# Side-chain changes in a nanobody directed at an Hpt domain

The target was an Hpt domain-containing protein from unclassified Lachnospiraceae, and the sequence used may represent a single domain of it. The binder was a 115-residue nanobody, numbered sequentially along its chain. Nothing was tested at the bench: all structures and effects on binding came from computation.

Target: MDLQTKMRLERLGMDVPSTLARFLDNEKMLIKFLKKFEADDNMVKLTAAIKGGDVKTAFEAAHVLKGISANLSLGNLNTLISEQTELLRKEHLTQAGKMLPEVQEAYDEAKQIISILKV

Starting nanobody: EVQLVESGGGLVQAGESLRLSCAASGSISDKYHMGWYRQPPGKQREGVAAILNEELNIYAESVKGRFAISKANAKNTVYLQMNSLRPEDTAVYYCKVFQKKVPYWGQGTQVTVSS

The two are predicted to dock like this:
């Protein structure tokens, strides 16, 4: 893995050596799984559910994003979405809603960096 | 500090199956990763299978659908079930434990598949 790619992934909060180990020390495989994230729609579902007052749907979308970000080692997003997931589990919708700008920003940064990765 | 005991290698005919085992012992952390790698003759070591989480495993494309990785919950043990073996699966197979940013490797077990 070249230095530029490593630095880009580290900006997302990834521990690159540990993540590569989980993906068979295979950079192409890791990037392939990261590219699947580009098709994710759970951030749209999460945002709509919070704005609509639907705590159960919001929790379900946040919980999926927590799992995806953990599997892909997107540490910055995973930290924020994990906190938001717990607020939604406790039905603290207003507090979870206040986190949306931060969660959205981390999600968008992940999408943008992943979009420029080459196989 | 970590010991890996591999078993189950051998000589088989194409189309047969083998089951590899790897038991980890010693100072095993709460957060560790186990997987299988192989080194074919004259080639670099390559990844074969790993457990990503409790619901998802990762496989090299060349073994997908033929090999299955699994974990024994109480034994820090992983298995590699190798079905429909081919001559190109001939390699030394290695178990790996990764914890605390340190890789630990087994000594390897030879798998030889003859046509």

The site on the target comprised helical residues, including S18, A21, R22, M29, F33, G67 and N71, and loop residues, including F23, L24 and D25. In the starting model, the nanobody's CDR2 covered its hydrophobic part: A50 met L24, L52 lay against R22, F23 and N71, and I58 against F23, L24 and M29. Binder N53 hydrogen-bonded to target N71, while binder Y37 and K96 held target D25 through a hydrogen bond and a salt bridge, respectively. Each candidate was built on, and compared with, the current lead, initially the starting nanobody.

## The target stretch from P17 to L24

The first candidate combined H33D, A50Y and F98V, and its predicted affinity fell steeply. Binder H33 had rested on target R22, A50 on L24, and F98 on P17, S18 and A21. The mutant could not be placed reliably, leaving no new contacts to interpret. A tyrosine may have been too large for the space alanine occupied, but the three mutations could not be separated. None was retained.

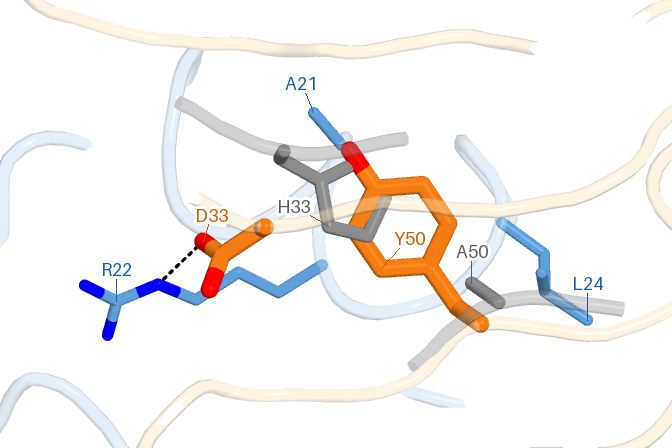
A50Y and H33D beside target A21, R22 and L24, with old side chains in gray, new ones in orange and target residues in blue. Here and below, any dashes link polar atoms that lie close in one sampled model; the text goes by what most predictions agree on, which may be fewer bonds.

N57E with F98I came out ahead in the prediction and became the current lead. In CDR3, I98 kept only target A21 of the patch that phenylalanine had covered, and in CDR2, E57 just grazed target F33. Elsewhere, binder H33 gained a hydrogen bond to R22, E54 packed against N71 and L56 against F23, while N53 lost its bond to N71. The benefit may have come from this resettling of the interface more than from either new side chain.

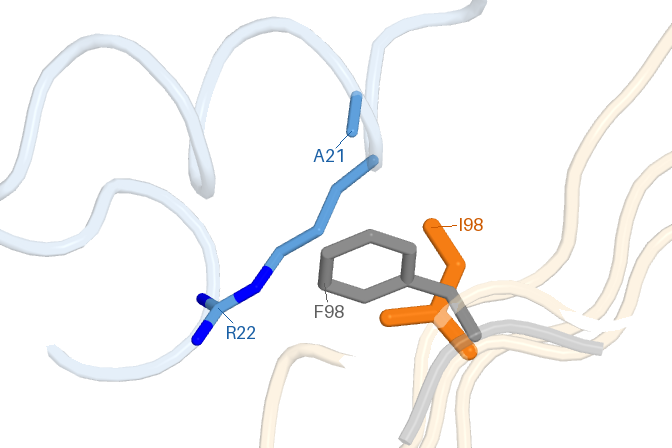
F98I near target A21 and R22, with the old binder laid onto the new pose.

## CDR2 around target F23, F33 and N71

The combination of L52F, L56F and K101R was predicted to be damaging and was dropped. Binder F52 kept target R22 and F23 but lost N71, whereas F56 reproduced the leucine's contacts with F23, F33 and N71. R101 preserved the salt bridge to target D15 without the lysine's packing on S18. Binder N53 regained its bond to N71 as E54 lost contact, suggesting a shifted loop, although no single mutation could be blamed.

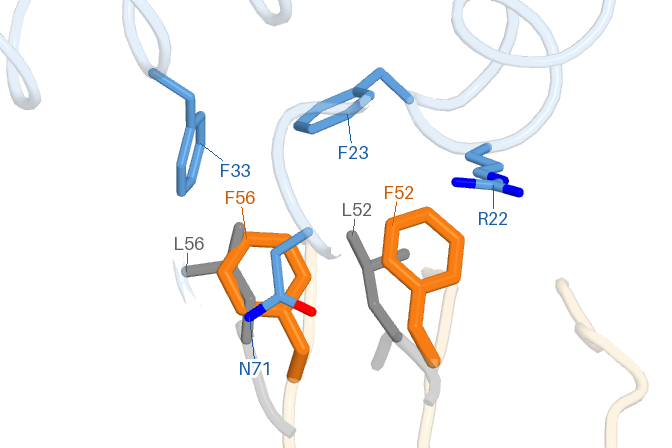
L56F and L52F among target R22, F23, F33 and N71.

L56S alone scored far below the current lead. The leucine had packed against target F23, F33 and N71; serine offered only a hydrogen bond to N71, and binder L52 also lost its contact with F23. A small polar group evidently could not replace hydrophobic bulk beside these aromatic rings. Leucine stayed.

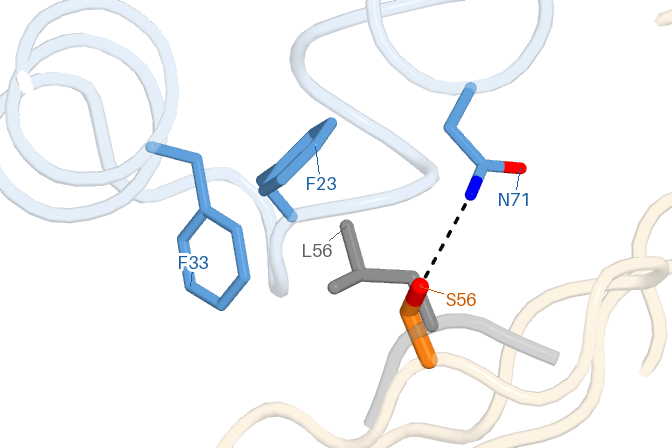
L56S beside target F23, F33 and N71.

E54Y left predicted affinity essentially unchanged and was not adopted in this background. The glutamate had lain against target G67 and N71, and tyrosine extended that footprint to A70. A ring can cover the flat surface that glycine and alanine leave on a helix, but here the added contact brought no clear return.

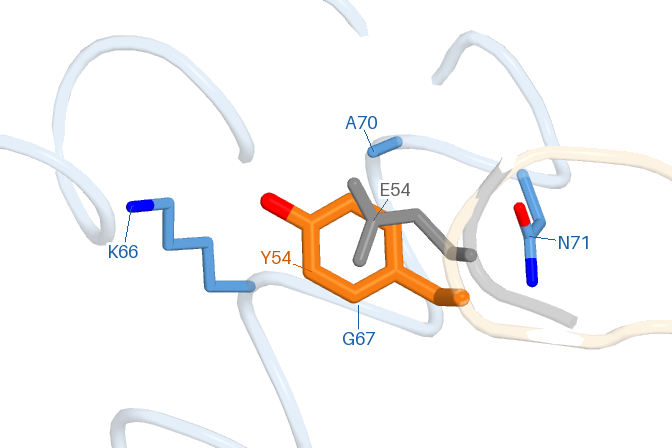
E54Y over target K66, G67, A70 and N71.

With L52F as the only mutation, predicted affinity dropped sharply, and the candidate was discarded. The ring retained target R22 and N71 but lost F23, while binder E54 left N71, K101 left S18, and N53 bonded to N71 again. In neither candidate carrying it did F52 keep all of the leucine's partners, which suggested that a rigid ring fitted this space poorly. Why the earlier triple mutant suffered less was not evident from the contacts.

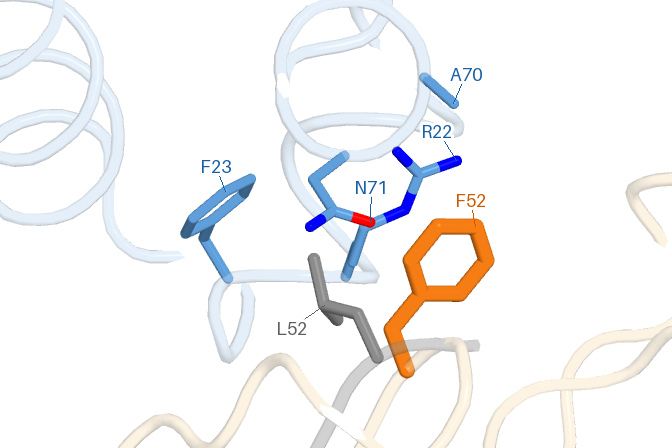
L52F amid target R22, F23, A70 and N71.

A candidate carrying L56R and I58R fell far behind in the prediction and was rejected. The original side chains had together covered target F23, L24, M29, F33 and N71, and no dependable pose emerged for the mutant. Two positive charges on this largely nonpolar patch would probably be costly to strip of water.

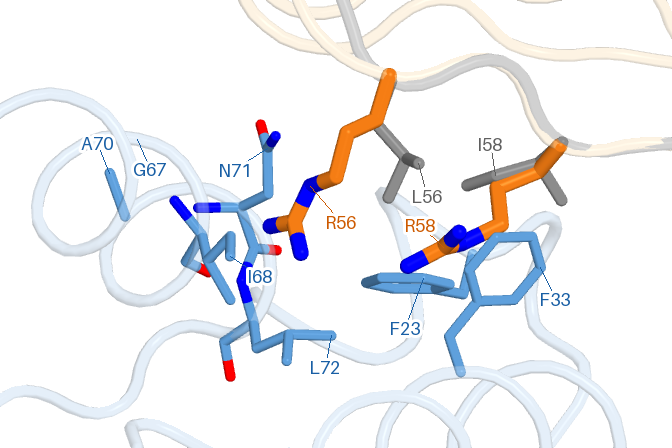
I58R and L56R near target F23, F33 and N71, with the variant laid onto the earlier design's pose.

I58F was predicted to be tolerated, scoring level with the current lead, which remained in place. Phenylalanine met the same target residues as isoleucine: F23, L24, M29 and F33. The hydrogen bond from binder H33 to target R22 and the salt bridge from binder E61 to target K32 were lost. The patch thus appeared to accept a larger hydrophobic group without rewarding it.

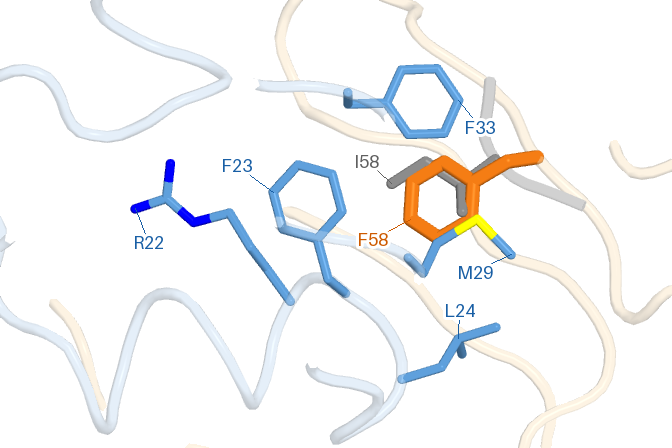
I58F against target R22, F23, L24, M29 and F33.

## The CDR2 turn near target R22 and N71

Together, H33T, N53F and E55N were predicted to be advantageous, and all three entered the current lead. Binder N53 had by then lacked a stable partner, whereas F53 packed against target R22, A70 and N71 and made a backbone hydrogen bond to N71. T33 still lay against R22 without the histidine's hydrogen bond, and position 55 had no lasting contact in either form. Binder E54 lost N71 and L56 lost F23. Because aromatic rings pack well on arginine, F53 was the most plausible contributor, though it was not introduced alone.

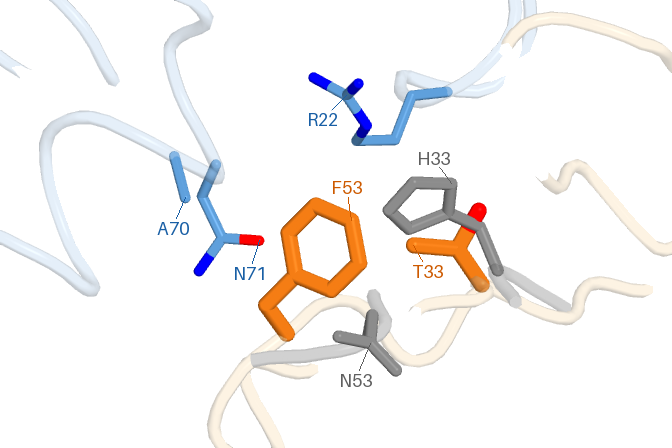
N53F and H33T next to target R22, A70 and N71.

E54Y, tried again on this new background, raised predicted affinity and was carried forward. The glutamate now only brushed target H63 and G67, and tyrosine settled onto G67. The earlier glutamate had packed against the helix itself, so the ring may have helped here by occupying a surface that had since been vacated. The value of the same mutation thus depended on its neighbours.

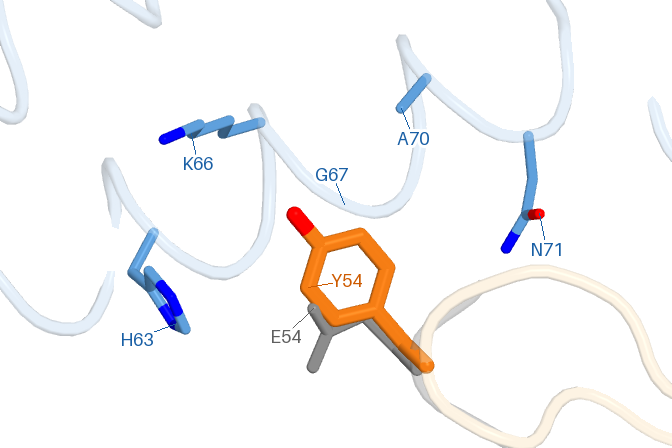
E54Y along target H63, K66, G67, A70 and N71.

T33P paired with L52M scored below the current lead and was set aside. Binder P33 still touched target R22, and M52 kept R22, F23 and N71, so the contacts did not account for the decline. Proline's backbone constraint or methionine's greater flexibility could have been responsible.

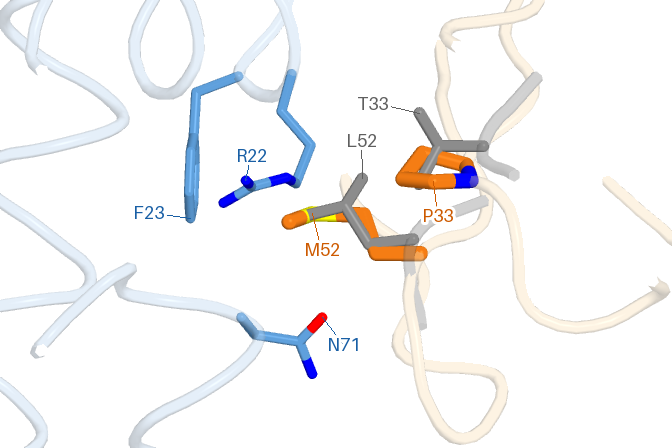
L52M and T33P beside target R22, F23 and N71.

For Y32D with L56F, the prediction showed no appreciable change, and neither mutation was kept. Binder position 32, in CDR1, made no persistent contact as tyrosine or aspartate. F56 kept target F33 but gave up N71, consistent with the hydrophobic contact being the more important of the two.

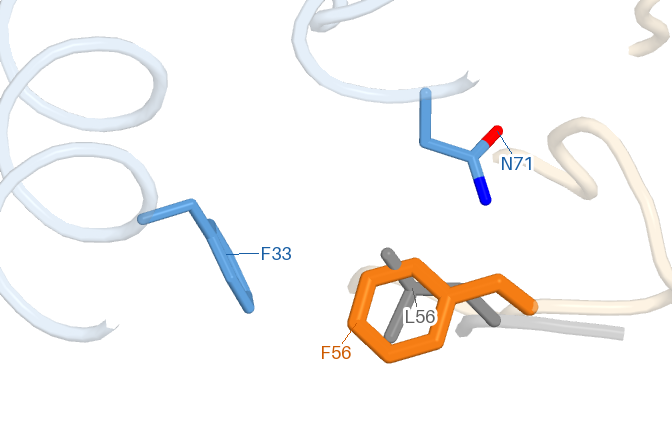
L56F next to target F33 and N71.

Combining F53I with L56F was predicted to be severely damaging, and the current lead stood. Binder I53 retained the backbone hydrogen bond and packed against target A70 and N71, but did not reach R22. F56 lost target F33 and only skimmed I68 and N71. Since L56F had been tolerated in the preceding candidate, suspicion fell on the loss of the ring at 53, or on the pairing.

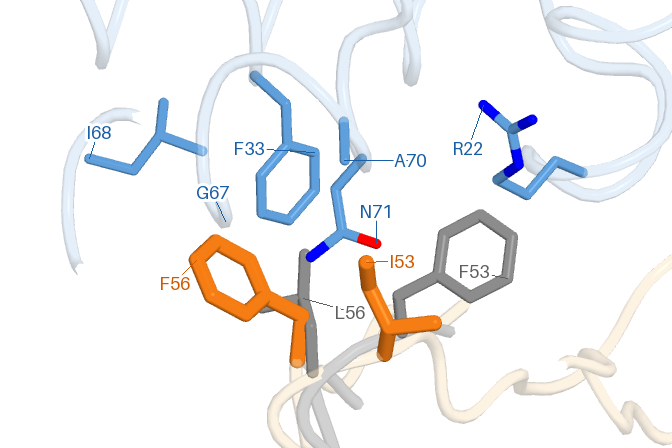
F53I and L56F among target R22, F33, G67, I68, A70 and N71.

## CDR2 between target L24 and the helix bearing G67

The triple mutant L52I, L56Q and I58Y came out far behind in the prediction and was not pursued. The replaced residues had spanned target R22, F23, L24, M29, F33 and N71, and the mutant yielded no trustworthy arrangement. It brought an amide and a hydroxyl to the hydrophobic patch and altered the branching at 52, any of which might have disturbed the fit.

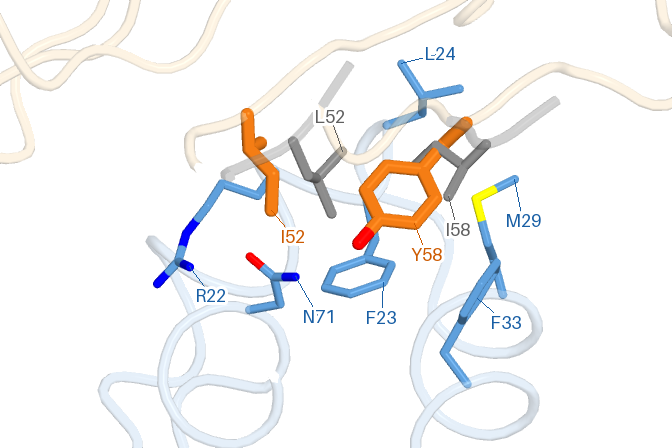
I58Y and L52I near target R22, F23, L24, M29, F33 and N71.

Predicted affinity fell markedly for A50M with F53W, and both were discarded. Binder M50 added target R22 to the alanine's contact with L24. W53 touched only A70, giving up R22, N71 and the backbone hydrogen bond. Binder Y54 made a backbone bond to N71 instead and L56 regained F23, as though the larger side chains had pushed the loop into a different position.

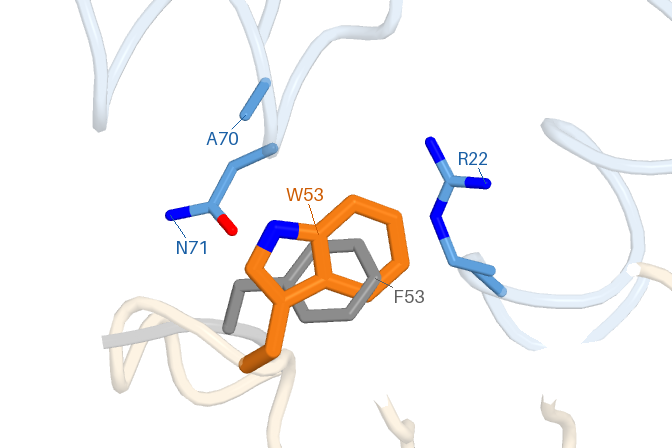
F53W beside target R22, A70 and N71.

F53I accompanied by L56R scored well below the current lead, a large loss that left the lead unchanged. As before, binder I53 held target A70 and N71 and kept the backbone bond, but missed R22. R56 stayed on target F33, lost N71 and brought its positive charge close to target K36. Repulsion there may have compounded the loss of aromatic packing.

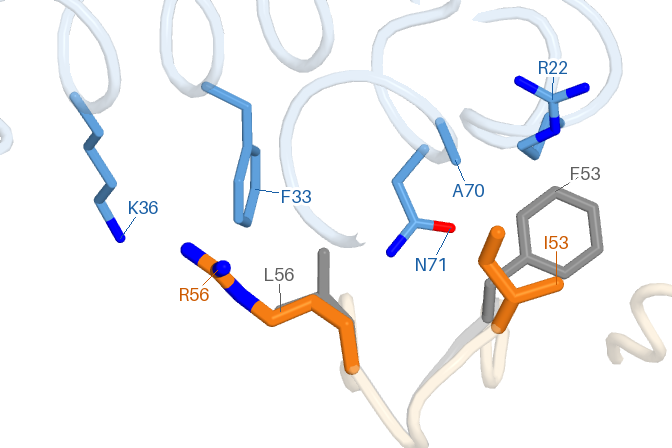
F53I and L56R near target R22, F33, K36, A70 and N71.

The single mutation F53Q was predicted to be damaging and was not retained. Glutamine preserved the backbone hydrogen bond to target N71 but lost the packing against R22 and N71. This comparison isolated position 53 and indicated that the ring contributed something the backbone bond alone could not supply.

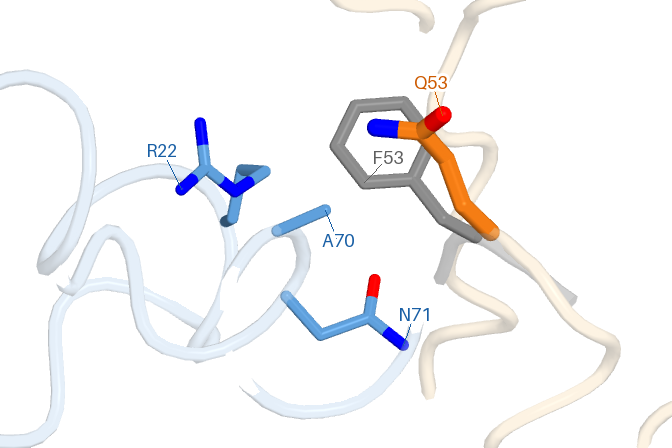
F53Q beside target R22, A70 and N71.

On its own, L56F scored on a par with the current lead, so leucine was kept. The ring again lay against target F33 without touching N71. Its neutrality strengthened the inference that F53I, alone or through its effect on F56, had caused the large loss when those two were combined.

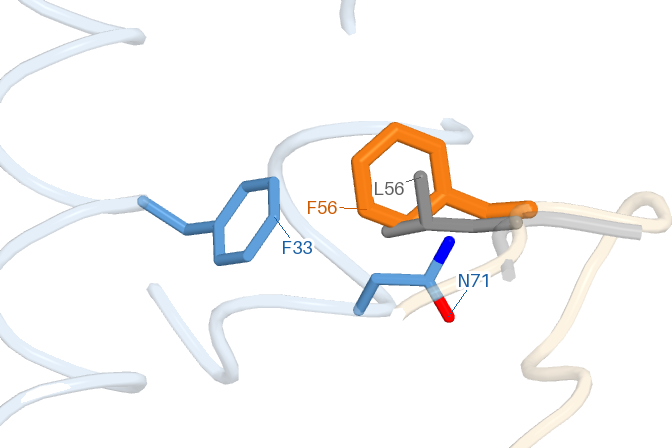
L56F alongside target F33 and N71.

F53Y together with Y54W lowered predicted affinity drastically, and the pair was rejected. Binder W54 spread across target H63, K66, G67, A70 and N71 and made a backbone bond to N71. Meanwhile Y53 lost that bond and R22 and scarcely reached N71, while L52 left R22 and L56 regained F23. Broader coverage of the helix apparently did not offset the withdrawal from R22, although either mutation could have driven the shift.

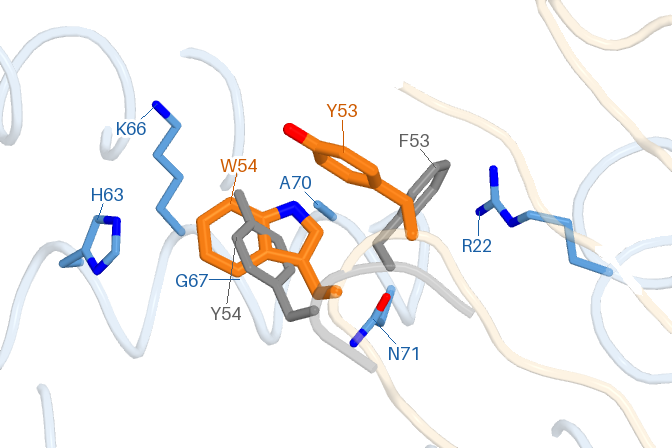
Y54W and F53Y near target R22, H63, K66, G67, A70 and N71.

## The interface as a whole

The best design carried H33T, N53F, E54Y, E55N, N57E and F98I. It scored far above the starting nanobody in the prediction, and its interface was modelled with confidence.

Final nanobody: EVQLVESGGGLVQAGESLRLSCAASGSISDKYTMGWYRQPPGKQREGVAAILFYNLEIYAESVKGRFAISKANAKNTVYLQMNSLRPEDTAVYYCKVIQKKVPYWGQGTQVTVSS

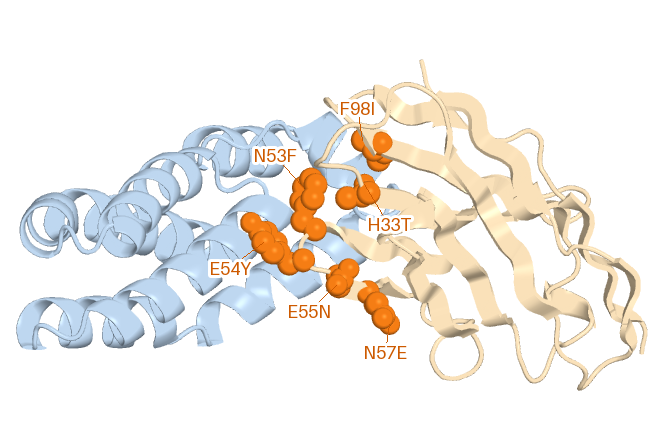
The whole final complex, with the target in pale blue, the binder in pale orange and side chains that differ from the start as orange spheres.

The predictions favored a binder whose CDR2 laid hydrophobic side chains across target F23, L24, M29 and F33. Leucine suited position 52, between R22, F23 and N71, where phenylalanine was poorly accepted. Positions 56 and 58 took either their original aliphatic residues or phenylalanine. Position 53 did best with phenylalanine, packed against target R22 and N71 and bonded to N71 through the backbone, and with that ring present, tyrosine at 54 was preferred over glutamate above G67.

Around this core, binder T33 lay on target R22 and I98 on A21. Binder Y37 and K96 engaged target D25, K101 paired with D15, and E61 paired with target K32, which also lay near the like charge of binder K64. These polar contacts were not tested individually.

The predictions argued against serine at 56 and against glutamine or isoleucine at 53. Arginine or glutamine at 56, arginine or tyrosine at 58, enlargement of A50, and rings larger than those of F53 and Y54 also fared badly, though only in combinations. Overall, the models favored close hydrophobic packing that kept target R22 and F33 covered, over extra bulk or polar groups in the same space.